A tyrosine on a beta strand is the landmark of this site on ferrous iron transport protein A from Rheinheimera. In the starting model, a nanobody laid its CDR3 along that strand and set several side chains against the tyrosine.

Target sequence: MKTLWDMPRGQTAEIAAITQTLPQQIQQRLFEMGFEPGRALTCVQRGPFSGPVVVTVADCVYSLEQAIAREIHIRSS

Starting nanobody: QWQLVESGGGLVQAGGSLRLSCTASGFTGTPHTMGWYRQTAGNEREWVALINSGGRAAYADSVKGRFTISRDNAKNTVYLQMNSLKPEDTAVYYCTALFRIPGLHVDREYWGQGTPVTVSS

A model of the two together, with the target as the first chain:
């Protein structure tokens, strides 16, 4: 597993990094939402439309489109 | 402050029907997507049906032809008409509402507390 976009349902992973290809303001907003290196997250579902990935992080549930999810690198925990 | 209020669950015999509803209140704006997940004992939540604000619906294969989702955008309410119910439809049904986070390709997803549905054989 390399990015959040690649997570199978039911797995937990640790955030390794958010890539610098995203604008700085987007990176900061993701960080404030709980998407930071070292944070555990769990993929709870893949949505039907366009296939967004649904995760829990910092006690919140987010549905991320591919453009964001592929920029969040993860490692197995 | 925000609420997702589910209703319509209960006990029904196989072959019967139930209609679930869920109202989103205390949120700013209209949900991008609303819908239903369900969870049986000892299993992960599974997707059942989702509907976007334009009325486009999607269904899990296990419920196609038996369940119909609809929504009332003015009331921020989603409905699930469940017909031809089977014992395997027994689960806790969770309402979900997805709100677009401004400036991101991300939705914040909210879930209700769930309404139990039991289908007896």

All the structures and outcomes here were computed, and none was confirmed by experiment. Numbering runs sequentially along each chain, without an antibody scheme.

Binder His105, Asp107 and Glu109 made backbone hydrogen bonds with target Glu65, Ser63 and Val61, the alternating pattern typical of paired strands. Binder Ile101, Val106 and Arg108 met the target's tyrosine, Tyr62, while Leu104 leaned on a nearby helix and CDR2 covered target Pro48 and Phe49. Each mutant was built on and compared with the working design, meaning the best so far, initially this nanobody.

The Ala58Ile/Leu104Met/Asp107Leu mutant came out as a severely impaired binder in the prediction. Binder Ala58 had fitted against target Pro48 and Phe49, Leu104 against Ile26, Arg29 and Met33, and Asp107 had paired with Ser63. The mutant could not be placed reliably, so crowding by the larger isoleucine or a looser fit from the flexible methionine remained guesses.

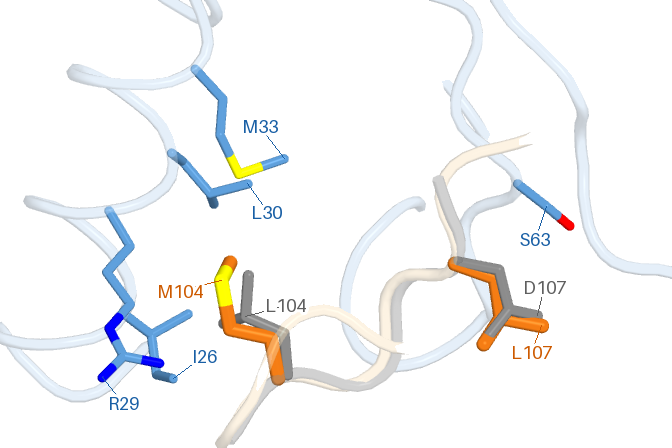
Leu104Met and Asp107Leu near target Ile26, Arg29, Met33 and Ser63, with old side chains gray, new ones orange and target residues blue. Dashes in these pictures mark polar contacts in a single prediction; the text goes by what most predictions agree on, which may be fewer bonds.

In the Arg100Lys/Ile101Trp/Glu109Tyr mutant, predicted recognition was far poorer. Binder Arg100 had formed a salt bridge with target Glu65, Ile101 had touched Met33 and Tyr62, and Glu109 had rested on Val61. No dependable complex emerged. Lysine kept the charge, so the bulky aromatics were plausible suspects, though neither was tested alone.

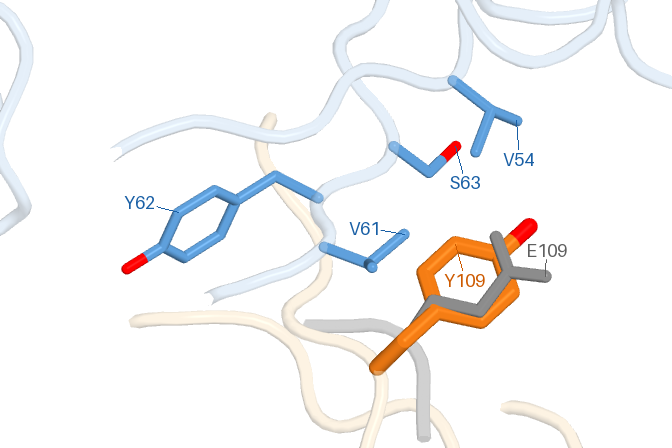
Glu109Tyr beside target Val54, Val61, Tyr62 and Ser63.

The binder was changed by Arg56Tyr/Gly103Leu/Leu104Phe, and what followed was a large loss of predicted binding. Binder Arg56 had lain against target Phe49, while Gly103 grazed Ile26 and Arg29 next to the helix contact of Leu104. The new arrangement was uncertain, but losing a flexible glycine while adding bulk may have distorted the loop.

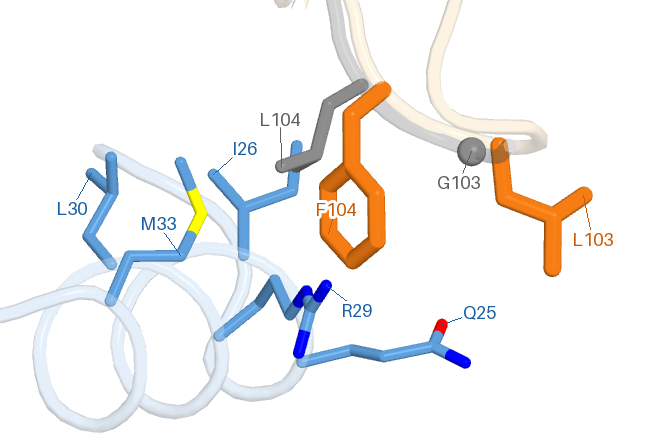
Leu104Phe and Gly103Leu near target Ile26, Arg29, Leu30 and Met33.

The model suggested that Gly103Val/Arg108Val/Glu109Trp greatly hindered recognition. Binder Arg108 had stretched across target Cys60 and Tyr62, with Glu109 on Val61. An arginine offers a long stem for packing, and valine probably could not reach as far, although there was no trustworthy structure in which to check.

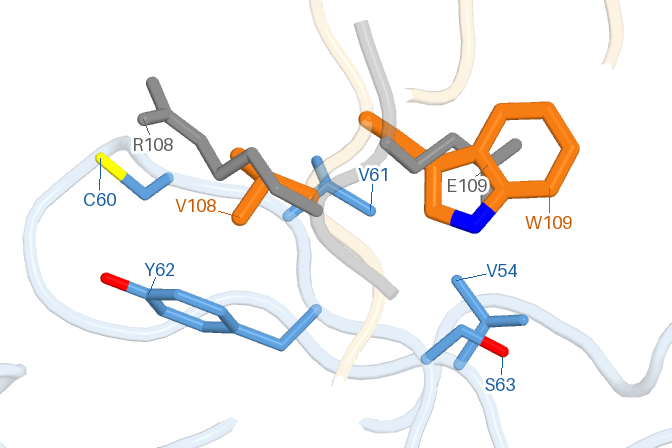
Glu109Trp and Arg108Val beside target Val54, Cys60, Val61 and Tyr62.

With Leu104Pro/Asp107Asn/Arg108Asn, the complex was expected to form much less readily. These binder positions had held the target's helix, Ser63 backbone and Cys60/Tyr62 patch, respectively, and their replacements found no settled position. Proline constrains the backbone and asparagine is short and polar, so lost packing was a reasonable inference.

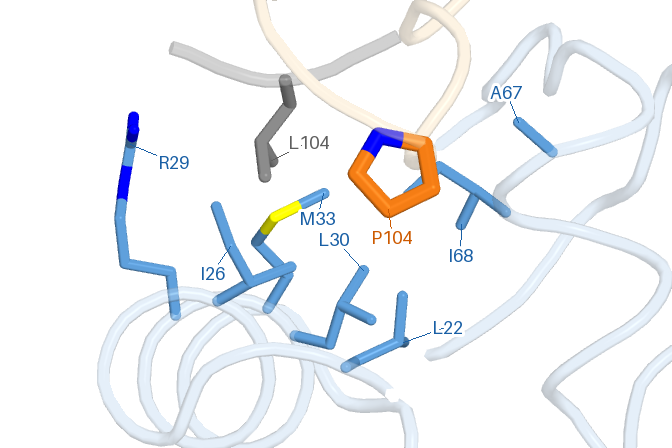
Leu104Pro laid onto the earlier design's pose, near target Ile26, Arg29, Leu30 and Met33.

Leu98Gln/Leu104Tyr/Val106Tyr was a large predicted regression from the working design. Binder Leu98 had only brushed target Ser63, but Leu104 had sat on the helix and Val106 among target Tyr62, Leu64 and Ile68. Tyrosines may have been too big for those spaces, though the mutant's placement was too doubtful to show it.

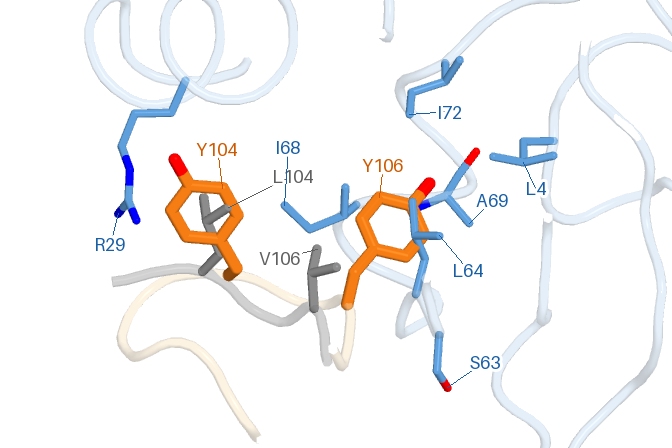
Val106Tyr and Leu104Tyr laid onto the earlier design's pose, near target Arg29, Leu64 and Ile68.

For Leu50Thr/Pro102Gln/Arg108Met, the computed verdict was a much weaker binder. Binder Leu50 had touched target Pro48, the Pro102 backbone had hydrogen-bonded to Arg29, and Arg108 had covered Cys60 and Tyr62. No clear binding mode remained. Glutamine can make the same backbone bond, so any cost at that position may have come from losing proline's stiffness.

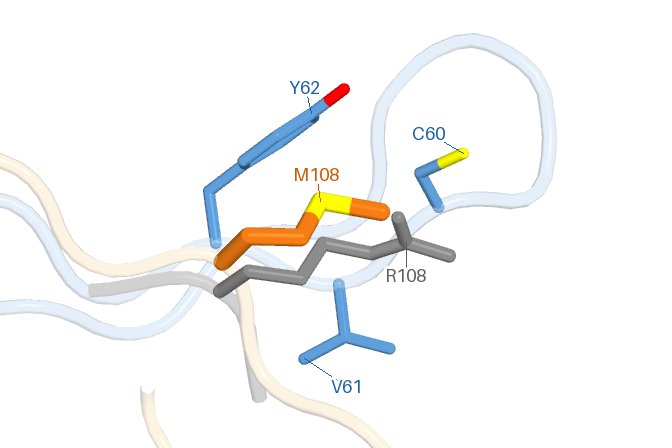
Arg108Met beside target Cys60, Val61 and Tyr62.

In the Leu50Tyr/Ala57Phe/His105Arg mutant, predicted recognition was about the same. Binder Arg105 kept the backbone bond to target Glu65 and replaced histidine's side-chain hydrogen bond with a salt bridge. In CDR2, however, Tyr50 left target Pro48 and merely grazed Val54, Phe57 lost alanine's faint touch on Phe49, and Ala58 came off Pro48. Gains and losses may have cancelled, and the starting nanobody remained the working design.

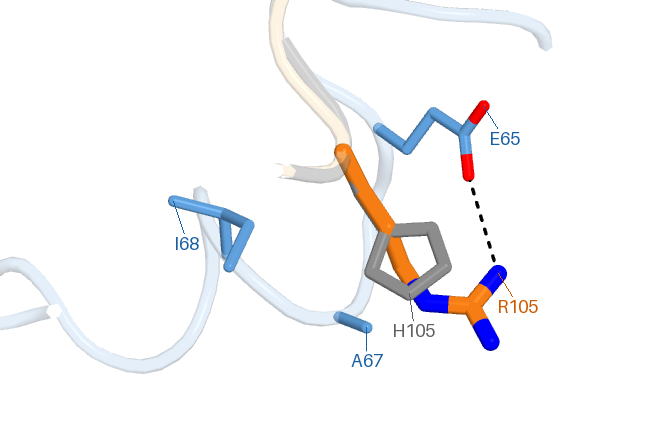
His105Arg beside target Glu65, Ala67 and Ile68.

Changing the binder by Arg100Asp/Asp107Leu/Glu109Gly brought a steep fall in modelled binding. Aspartate put a negative charge where binder Arg100 had paired with target Glu65, which plausibly caused repulsion. Binder positions 107 and 109 had both bonded to the target strand, and glycine tends to loosen such pairing. The new contacts could not be established.

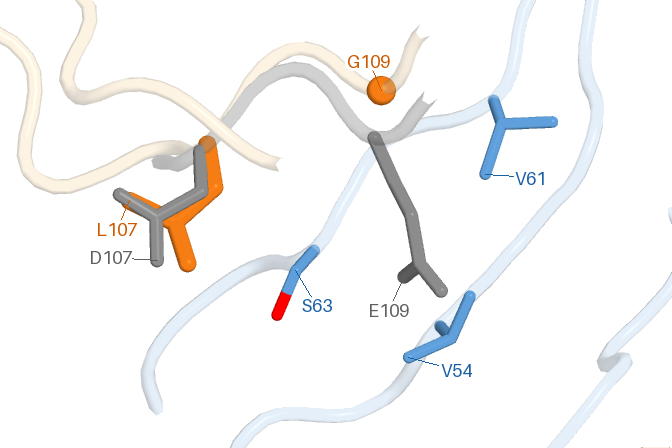
Asp107Leu and Glu109Gly beside target Val54, Val61 and Ser63.

According to the model, Leu98Phe/Pro102Gly/Gly103Glu strongly hindered recognition. The old residues had offered little beyond the backbone bond from binder Pro102 to target Arg29, so contacts hardly explained the loss of a credible complex. A proline followed by glycine often shapes a turn, which may have mattered more.

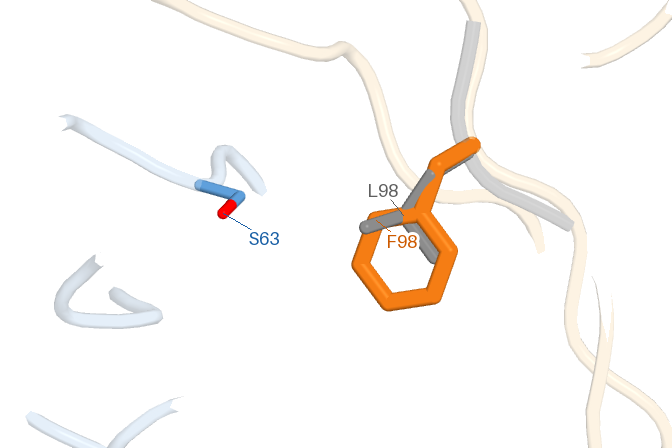
Leu98Phe beside target Ser63.

Once the binder carried Arg56Leu/Ile101Val/Val106Thr, the complex was predicted to form far less readily. Binder Arg56 had contacted target Phe49, Ile101 had spanned Met33 and Tyr62, and Val106 had met Tyr62, Leu64 and Ile68. Trimming hydrophobic surface in several places at once may have been too much, but with no reliable geometry, no single mutation could be blamed.

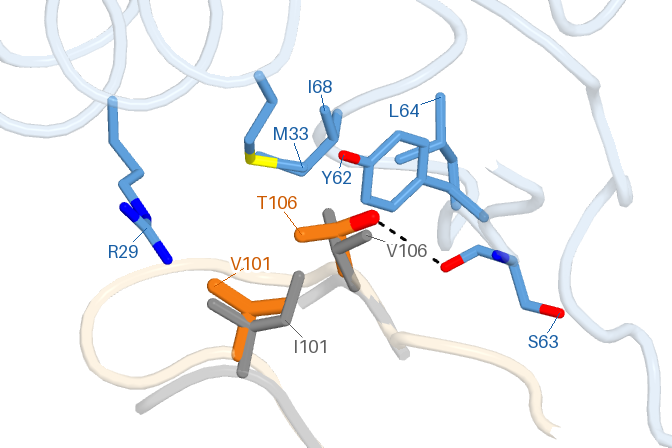
Val106Thr and Ile101Val near target Met33, Tyr62, Leu64 and Ile68.

Arg56Trp/Arg100Tyr/Arg108Met was computed to be a long step back from the working design. These binder arginines had engaged target Phe49, Glu65 and the Cys60/Tyr62 patch, respectively. Tyrosine could not replace the salt bridge to Glu65, which was one possible reason the model no longer settled on a position for the nanobody.

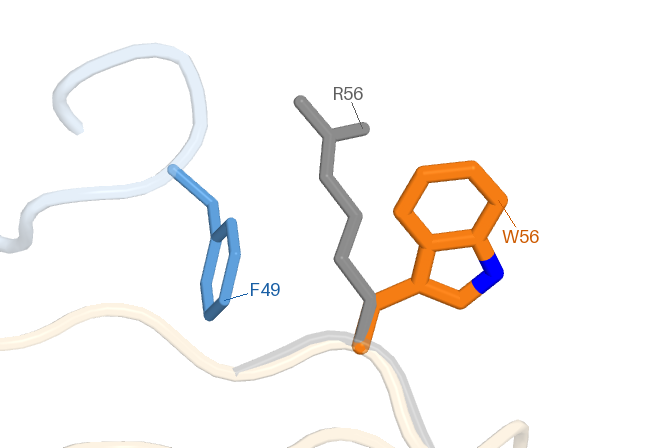
Arg56Trp laid onto the earlier design's pose, beside target Phe49.

For Thr33Ile/Val106Thr/Glu109Ile, the computed verdict was a greatly improved binder. Binder Glu109 had packed only against target Val61. Ile109 kept that contact and its backbone bond while also reaching Val54, Tyr62 and Ser63. A branched hydrocarbon that favors strands probably suited those valines better than a carboxylate did. In CDR1, Ile33 met target Phe49, where threonine had made no lasting contact.

Binder Thr106 held on to target Tyr62 but gave up Leu64 and Ile68. Elsewhere, binder Trp47 gained a backbone hydrogen bond to target Gln45 as Tyr37 left it, and His105 reached target Ile68. The isoleucines looked like the source of the gain, though neither was isolated, and all three mutations entered the working design.

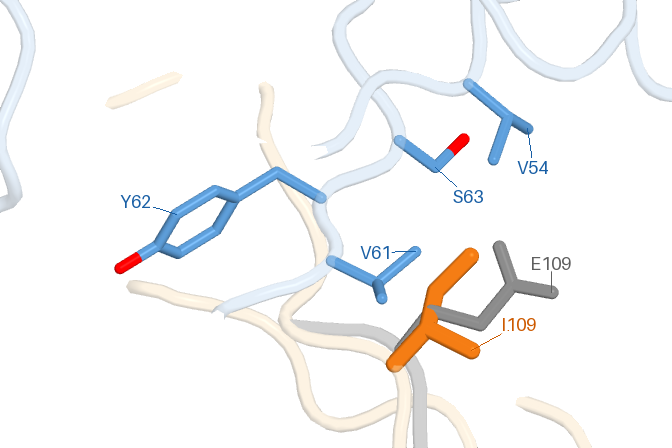
Glu109Ile beside target Val54, Val61, Tyr62 and Ser63.

In the Leu50Ile/Arg56Trp/Ile109Tyr mutant, modelled recognition was much poorer. Binder Leu50 had rested on target Pro48, Arg56 by now only skimmed Phe49, and Ile109 had filled the patch around Val54 and Val61. A tyrosine ring may not have fitted there, although the complex was too uncertain to tell.

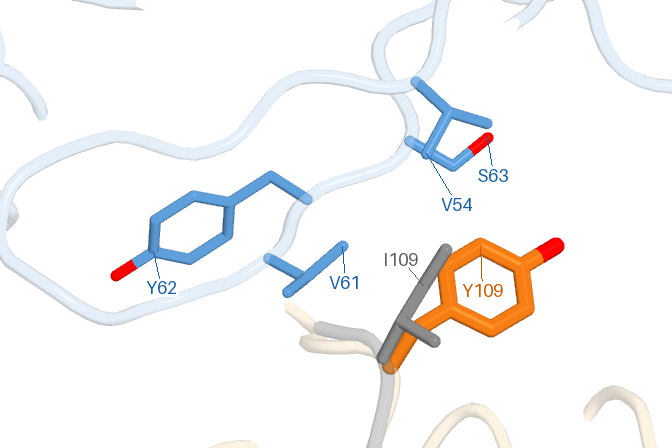
Ile109Tyr laid onto the earlier design's pose, beside target Val54, Val61, Tyr62 and Ser63.

The binder was altered by Arg56Tyr/Pro102Leu/Arg108Tyr, and predicted binding dropped sharply. With binder Arg56 hardly involved, the likelier losses were the rigid Pro102, bonded to target Arg29, and the fit of Arg108 over Cys60 and Tyr62. No convincing structure was available to separate them.

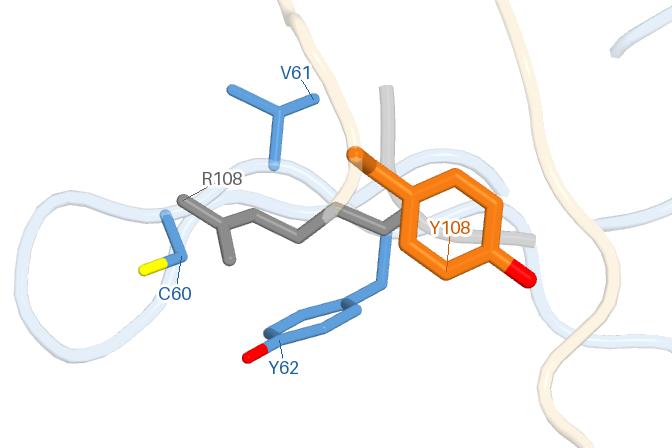
Arg108Tyr laid onto the earlier design's pose, beside target Cys60, Val61 and Tyr62.

The model indicated that Leu104Lys/Arg108Glu/Ile109Leu severely hindered recognition. Binder Leu104 had been nestled among target Ile26, Leu30 and Met33, presumably a poor home for a charged lysine. The other mutations reversed the charge next to target Tyr62 and changed the branching against Val61. Where these side chains ended up was unresolved.

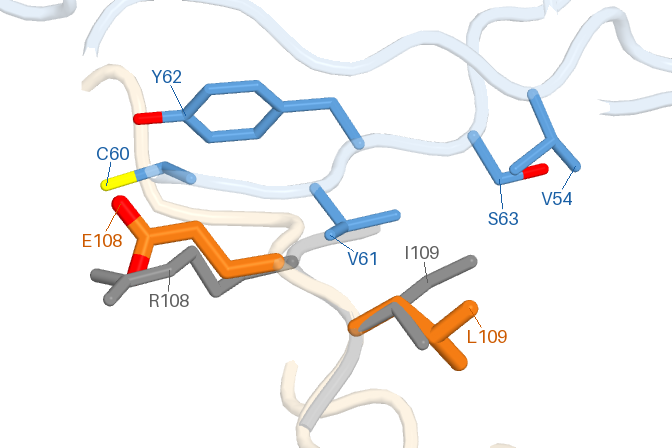
Ile109Leu and Arg108Glu beside target Val54, Cys60, Val61 and Tyr62.

With His105Arg/Thr106Ile/Ile109Glu, the complex was expected to form less readily. Binder Arg105 gained a salt bridge to target Glu65 but lost histidine's contact with Ala67 and Ile68, while Ile106 spread beyond Tyr62 to Met33, Leu64 and Ile68. Glu109 retreated to target Val61 alone, and the bond from binder Trp47 to target Gln45 disappeared. Extra packing at 106 apparently could not offset these losses, and the working design stayed as it was.

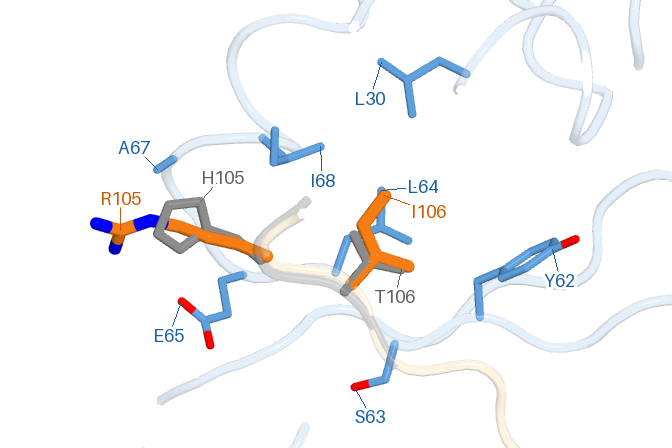
His105Arg and Thr106Ile near target Tyr62, Leu64, Glu65 and Ile68.

His32Asn/Leu98Glu/His105Arg was a predicted improvement on the working design. Binder Arg105 formed the salt bridge with target Glu65 while keeping the backbone bond and the packing against Glu65, Ala67 and Ile68. Position 32 made no steady contact before or after, Glu98 came just within reach of target Ser63, and binder Ile109 slipped off Tyr62. The salt bridge was the most visible gain, but His105Arg had also appeared in an unchanged mutant and a poorer one, so it could not take sole credit. All three mutations were kept.

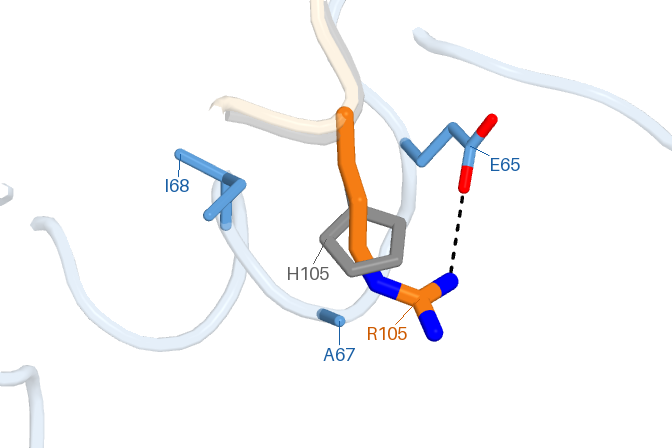
His105Arg with target Glu65, Ala67 and Ile68.

The best design overall therefore carried His32Asn/Thr33Ile/Leu98Glu/His105Arg/Val106Thr/Glu109Ile. It was predicted to bind far better than the start, with moderate confidence in its modelled interface.

Final sequence: QWQLVESGGGLVQAGGSLRLSCTASGFTGTPNIMGWYRQTAGNEREWVALINSGGRAAYADSVKGRFTISRDNAKNTVYLQMNSLKPEDTAVYYCTAEFRIPGLRTDRIYWGQGTPVTVSS

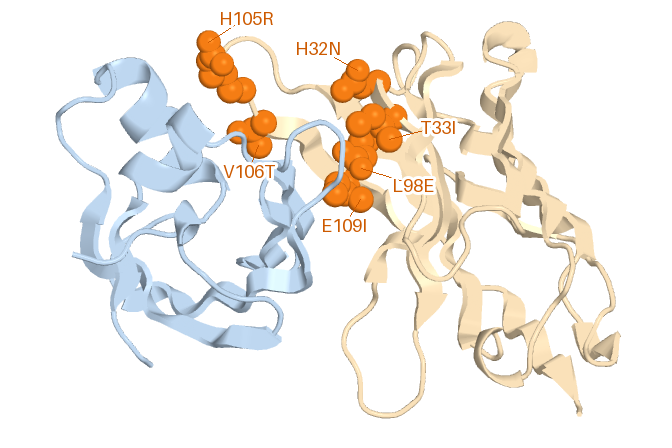
The whole final complex, with the target pale blue, the binder pale orange and side chains that differ from the start as orange spheres.

The predictions favored a CDR3 whose backbone at 105, 107 and 109 paired with target Glu65, Ser63 and Val61. On that scaffold they favored isoleucine at binder 109 against target Val54 and Val61, and arginines at 100 and 105 for the charge of Glu65. Target Tyr62 was covered by binder Ile101, a compact Thr106 and the long Arg108, while Leu104 supplied an aliphatic side chain for the target helix and Pro102 a backbone bond to Arg29. Outside CDR3, hydrophobic binder residues Ile33, Trp47, Leu50 and Ala58 covered the target's Pro48/Phe49 loop, and Trp111 added to the packing on Val61.

The predictions disfavored every mutant that replaced binder residues 100 to 104, Asp107, Arg108 or Arg56, and every one with an aromatic, glycine or leucine at 109. Since mutations always came in threes, some of those may have been harmless passengers. On balance, the models favored preserving the CDR3 turn and strand pairing, adding modest hydrophobic side chains beside the target's valines and phenylalanine, and keeping large rings and charges out of binder positions 104 and 109.